# Designing a minibinder for a GatB/YqeY domain-containing protein

The target is a GatB/YqeY domain-containing protein from Bacteroidota.

Target sequence: MSLKDMIYEDFFAAFKAQETDKKNFLSVIKGEIMNDIGRGTDPNDENVMKILKSVEKGLKETGTDQAKKELEYMASYMPELMSEEEVTKIVEGLIAEGKSDIGSIMKEFNSTYRGKADNGMVSNIVRSKLG

Starting binder sequence: SEERRKFLEEILKEIEEIDPEEEDDEIDEAFESLLEEIEAFAPENSDEFIEEMEDVVPKGFMRFMKRIEEKLRKQ

All structures and binding effects described here are computed, and none has been measured.

## The middle of binder helix 3

Q: In round 1, what does M62D do to the starting binder?

A: It brings a large predicted loss. The methionine packs against target D5, Y8 and E9, whereas the aspartate variant has no reliable bound model. A short, negative side chain probably gives up packing and is repelled by the acidic neighbours. The starting design stays.

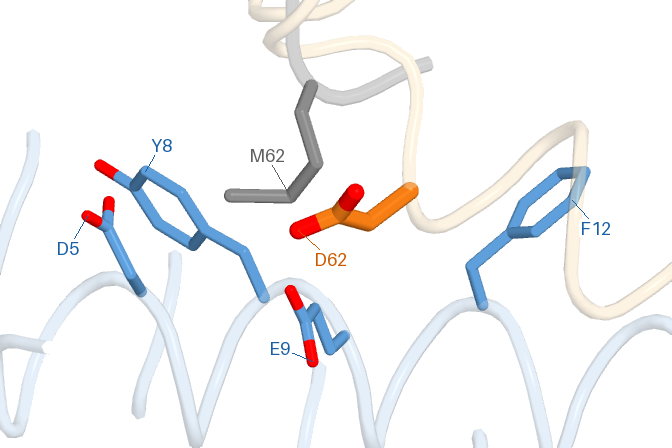
M62D overlaid on the earlier pose near target D5, Y8 and E9, with the old side chain gray, the new one orange and target residues blue. Dashes in these pictures mark polar contacts in a single prediction; only those that persist from model to model count as bonds in the text.

Q: How does M62N fare in round 2?

A: It is far inferior by the score, and again the binder cannot be placed with confidence. Asparagine is neutral, so charge alone is unlikely to explain both results. Methionine's long, nonpolar reach toward target Y8 seems to matter.

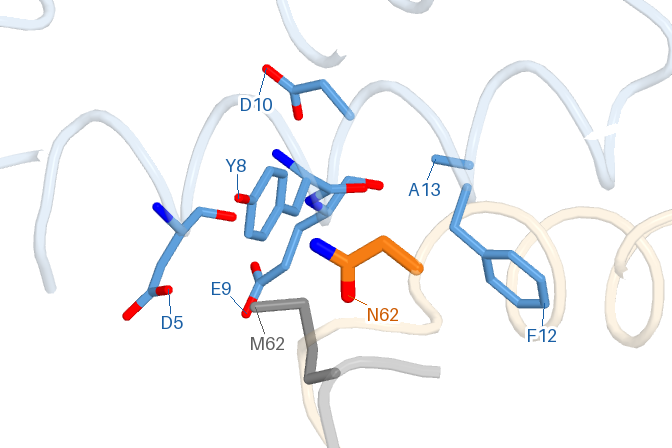
M62N overlaid on the earlier pose near target D5, Y8, E9 and F12.

Q: Round 3 moves one residue back, to F61Q. What follows?

A: The modelled interface deteriorates sharply, leaving no dependable pose. Binder F61 rests against the aromatic cluster of target Y8, F11 and F12, which a flexible, polar glutamine probably covers poorly.

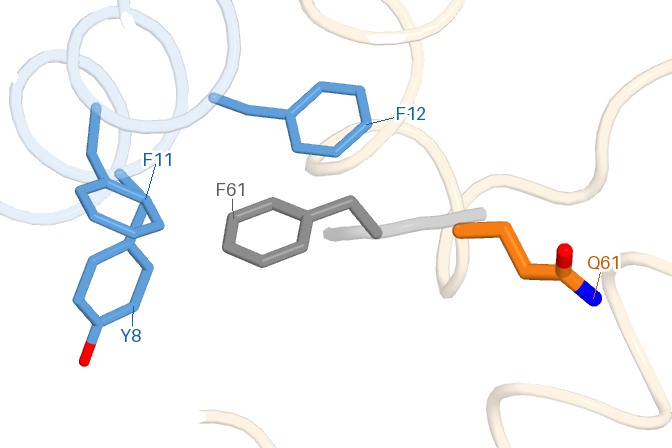
F61Q overlaid on the earlier pose beside target Y8, F11 and F12.

Q: What about F61L, in round 4?

A: This mutation is predicted to be very harmful, and the binder's placement is uncertain. Leucine is hydrophobic but lacks a broad, flat face, which suggests that the target's rings need more than a greasy partner.

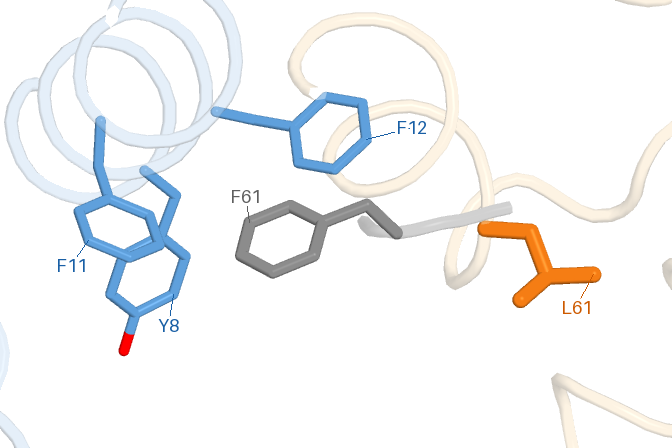
F61L overlaid on the earlier pose beside target Y8, F11 and F12.

Q: And F61V, in round 5?

A: The predicted loss is large, with no trustworthy complex. Valine is shorter still and probably cannot span the cluster as phenylalanine does. The starting design remains the best so far.

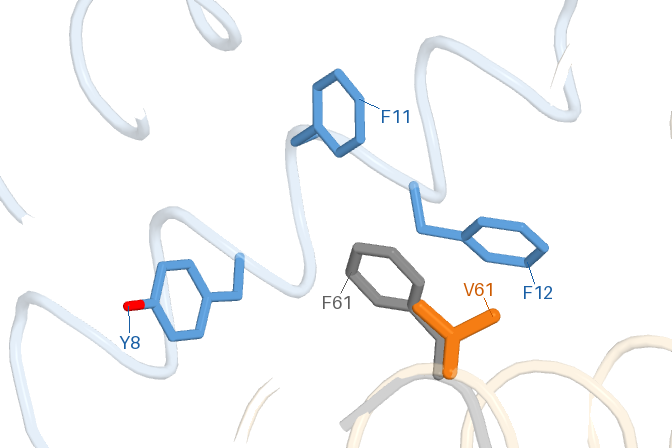
F61V with target Y8, F11 and F12.

## Binder helix 2

Q: Round 6 reverses a charge with E32R. What is the effect?

A: The modelled interface improves. Glutamate only grazes target F15, while arginine packs against F15 and Q18 and hydrogen-bonds to the backbone of F15. Its length and hydrogen-bond donors plausibly suit this spot, where a target helix gives way to a loop. E32R is carried forward.

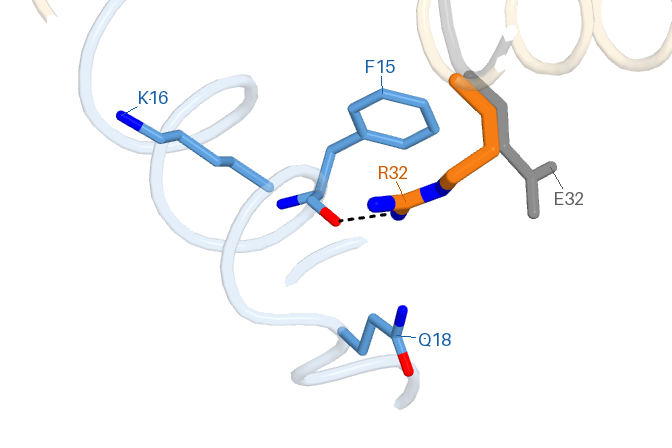
E32R with target F15, K16 and Q18.

Q: What comes of I38V in round 7?

A: It yields a predicted gain, although neither side chain keeps steady contact with the target. Elsewhere, binder R32 adds a hydrogen bond to the backbone of target K16, and binder L35 now packs against target F12. The smaller valine may let helix 2 settle differently, but that is an inference. The best design so far now carries E32R+I38V.

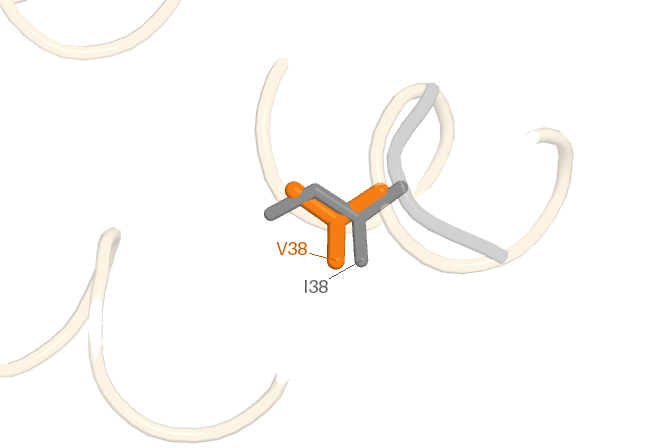
I38V, with no target residue close enough to be drawn.

Q: How does L35W compare with that design in round 8?

A: It is far inferior by the score. Leucine lies against target F12, F15 and K16, and tryptophan keeps only K16. Binder R32 also loses its bond to the K16 backbone, and binder M65 loses its packing against target M34. The bulky ring probably fits badly and shifts the binder, so L35 stays.

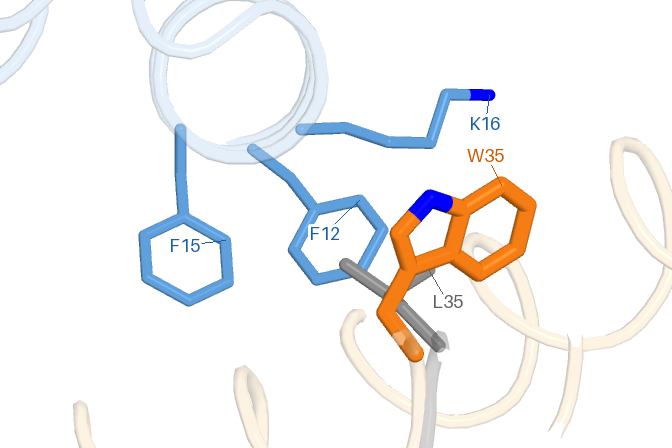
L35W with target F12, F15 and K16.

## Along helices 3 and 2

Q: Round 9 makes E69G in helix 3. What happens?

A: A large predicted loss follows. The glutamate packs against target K4, Y8 and I37, forms a salt bridge with K4 and hydrogen-bonds to Y8. With glycine, no convincing pose emerges. Glycine has no side chain to make these contacts and also tends to destabilize helices, so either effect could contribute.

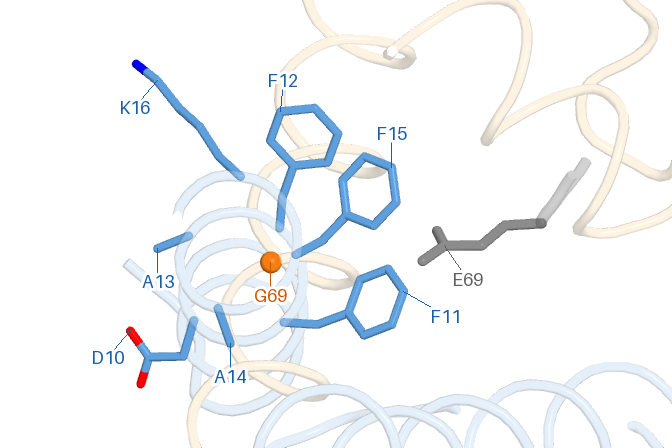
E69G overlaid on the earlier pose, with target residues D10 through K16 drawn.

Q: What is the outcome of D28I, in helix 2, in round 10?

A: The modelled interface deteriorates greatly. Aspartate packs against target F15 and forms a salt bridge with target K23. Isoleucine touches both F11 and F15 but cannot pair with the lysine. Binder R32 also loses its backbone hydrogen bonds and its contact with target Q18. The extra hydrophobic contact apparently cannot replace these polar interactions, and D28 stays.

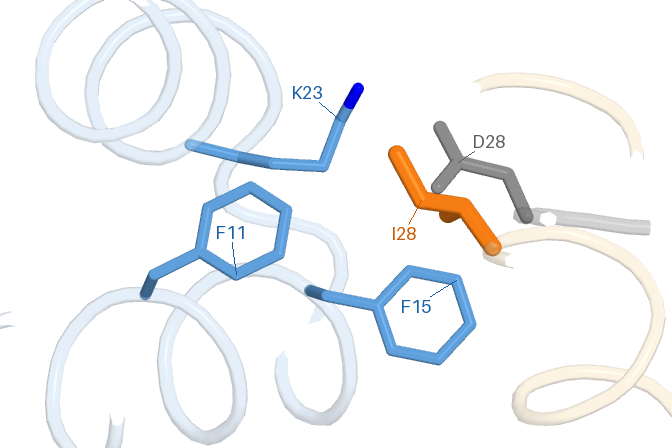
D28I with target F11, F15 and K23.

Q: Round 11 puts L72R near the end of helix 3. How does it fare?

A: It is predicted to be harmless, with no clear gain. Arginine packs against target M34 and I37 as leucine does, probably through the nonpolar stretch of its side chain. Binder I68 and E69 pick up contact with M34, while binder M65 loses it. The best design so far keeps L72.

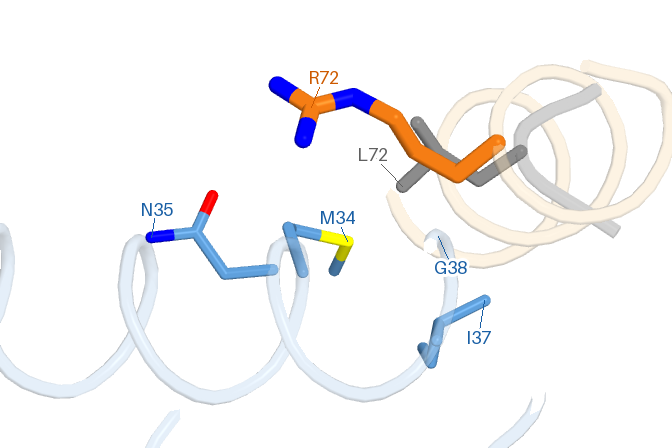
L72R with target M34, N35, I37 and G38.

Q: What does R32Y do in round 12?

A: The result is a large predicted loss. Tyrosine still packs against target F15, but the contact with Q18 and the hydrogen bonds to the F15 and K16 backbone disappear. A rigid ring seems unable to reproduce arginine's reach and bonding geometry, so R32 is retained.

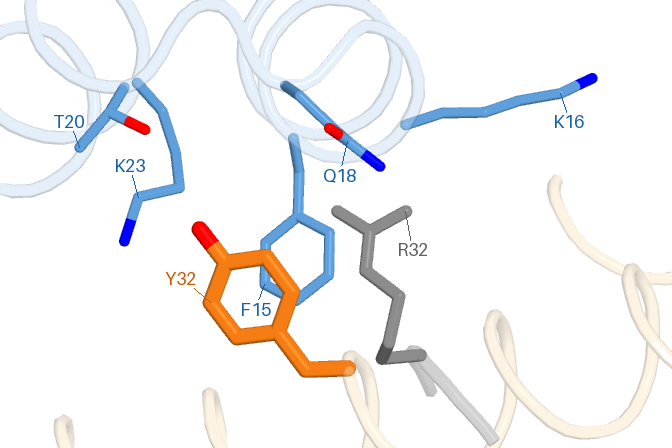
R32Y with target F15, K16, Q18, T20 and K23.

## Binder positions 61 and 62

Q: In round 13, what is the effect of M62H?

A: It is predicted to be very harmful, and the model finds no secure placement. Histidine is larger than the earlier replacements, but its stiff, polar ring probably cannot lie along target D5, Y8 and E9 as methionine does.

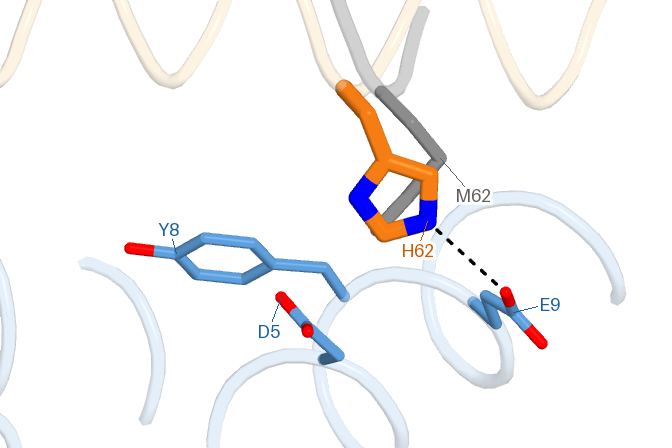
M62H with target D5, Y8 and E9.

Q: Round 14 tries F61L on the design carrying E32R+I38V. What results?

A: The variant is far inferior by the score and, as in round 4, has no reliable pose. The changes in helix 2 do not appear to make up for removing the ring that faces target Y8, F11 and F12.

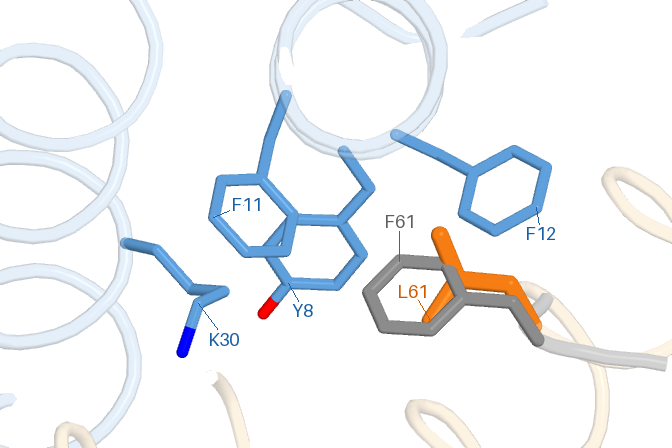
F61L with target Y8, F11, F12 and K30.

Q: How does F61Y compare in round 15?

A: The modelled interface scores about the same. Tyrosine keeps the packing against target F11 and F12, gives up Y8 and gains a hydrogen bond to target K30. Set beside glutamine, leucine and valine, this suggests that the aromatic ring is the important feature. With no clear gain, F61 stays.

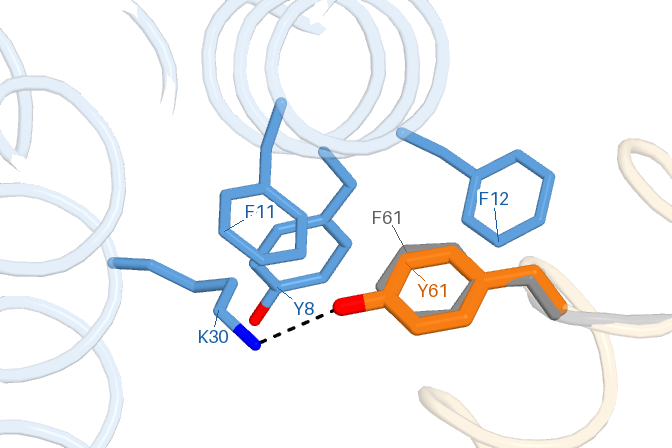
F61Y with target Y8, F11, F12 and K30.

Q: Round 16 applies M62N to the E32R+I38V design. What happens?

A: There is a predicted loss, though milder than in round 2. Asparagine only brushes target Y8 and E9 and no longer packs against D5, while binder R32 loses its bond to the target K16 backbone. The helix 2 mutations may help hold the binder in place, but asparagine still seems too short and polar to stand in for M62.

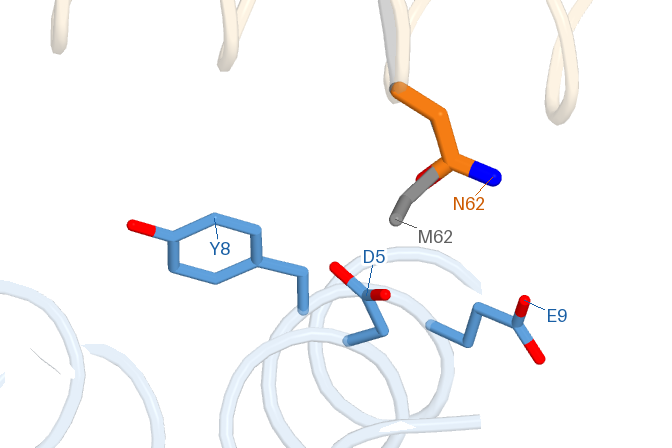
M62N with target D5, Y8 and E9.

## Binder positions 31 and 32

Q: What follows from F31R in round 17?

A: The modelled interface deteriorates severely. Binder F31 packs against target F12 and F15, and the arginine variant cannot be positioned reliably. Placing a charge against this nonpolar surface is probably costly, as is losing the ring.

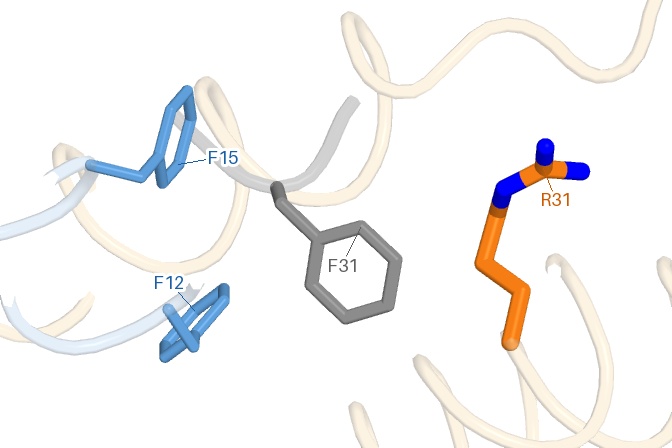
F31R overlaid on the earlier pose beside target F12 and F15.

Q: How does R32L fare in round 18?

A: It brings a large predicted loss and no credible bound model. Leucine's side chain cannot donate hydrogen bonds to the backbone of target F15 and K16. Together with the glutamate and tyrosine results, this points to a preference for a long, flexible donor.

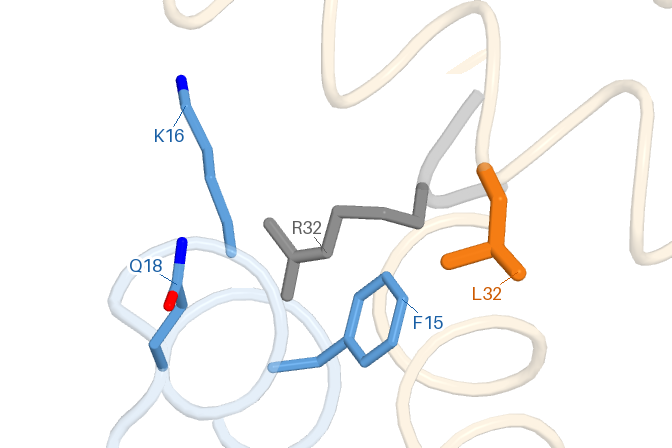
R32L overlaid on the earlier pose beside target F15, K16 and Q18.

## The whole interface

The best design overall is the one from round 7, with E32R+I38V. It is far superior to the start by the score, and its interface is predicted with confidence.

Final binder sequence: SEERRKFLEEILKEIEEIDPEEEDDEIDEAFRSLLEEVEAFAPENSDEFIEEMEDVVPKGFMRFMKRIEEKLRKQ

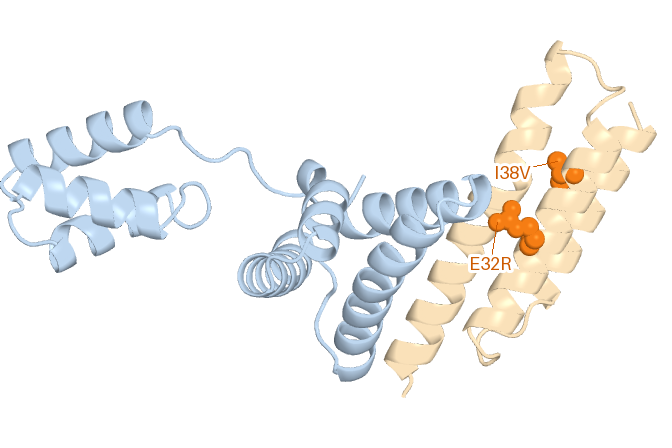
The final complex, with the target pale blue, the binder pale orange and the side chains that differ from the start as orange spheres.

The predictions favor close nonpolar packing on target Y8, F11, F12 and F15. On the binder, that means an aromatic ring at 61 (phenylalanine or tyrosine), phenylalanine at 31, leucine at 35 and methionine at 62. Binder V57, P58 and M65 also pack against the target, but were not varied.

Around this core, they favor polar partners on the binder: D28 for target K23, E69 for target K4 and Y8, and R32 for the backbone of target F15 and K16. Valine is preferred to isoleucine at binder position 38, apparently indirectly, while position 72 accepts leucine or arginine against target M34 and I37.

The changes they disfavor are losing the ring at 61, polar or acidic residues at 62, arginine at 31, tryptophan at 35, glycine at 69, and trading the charged side chains at 28 or 32 for hydrophobic ones.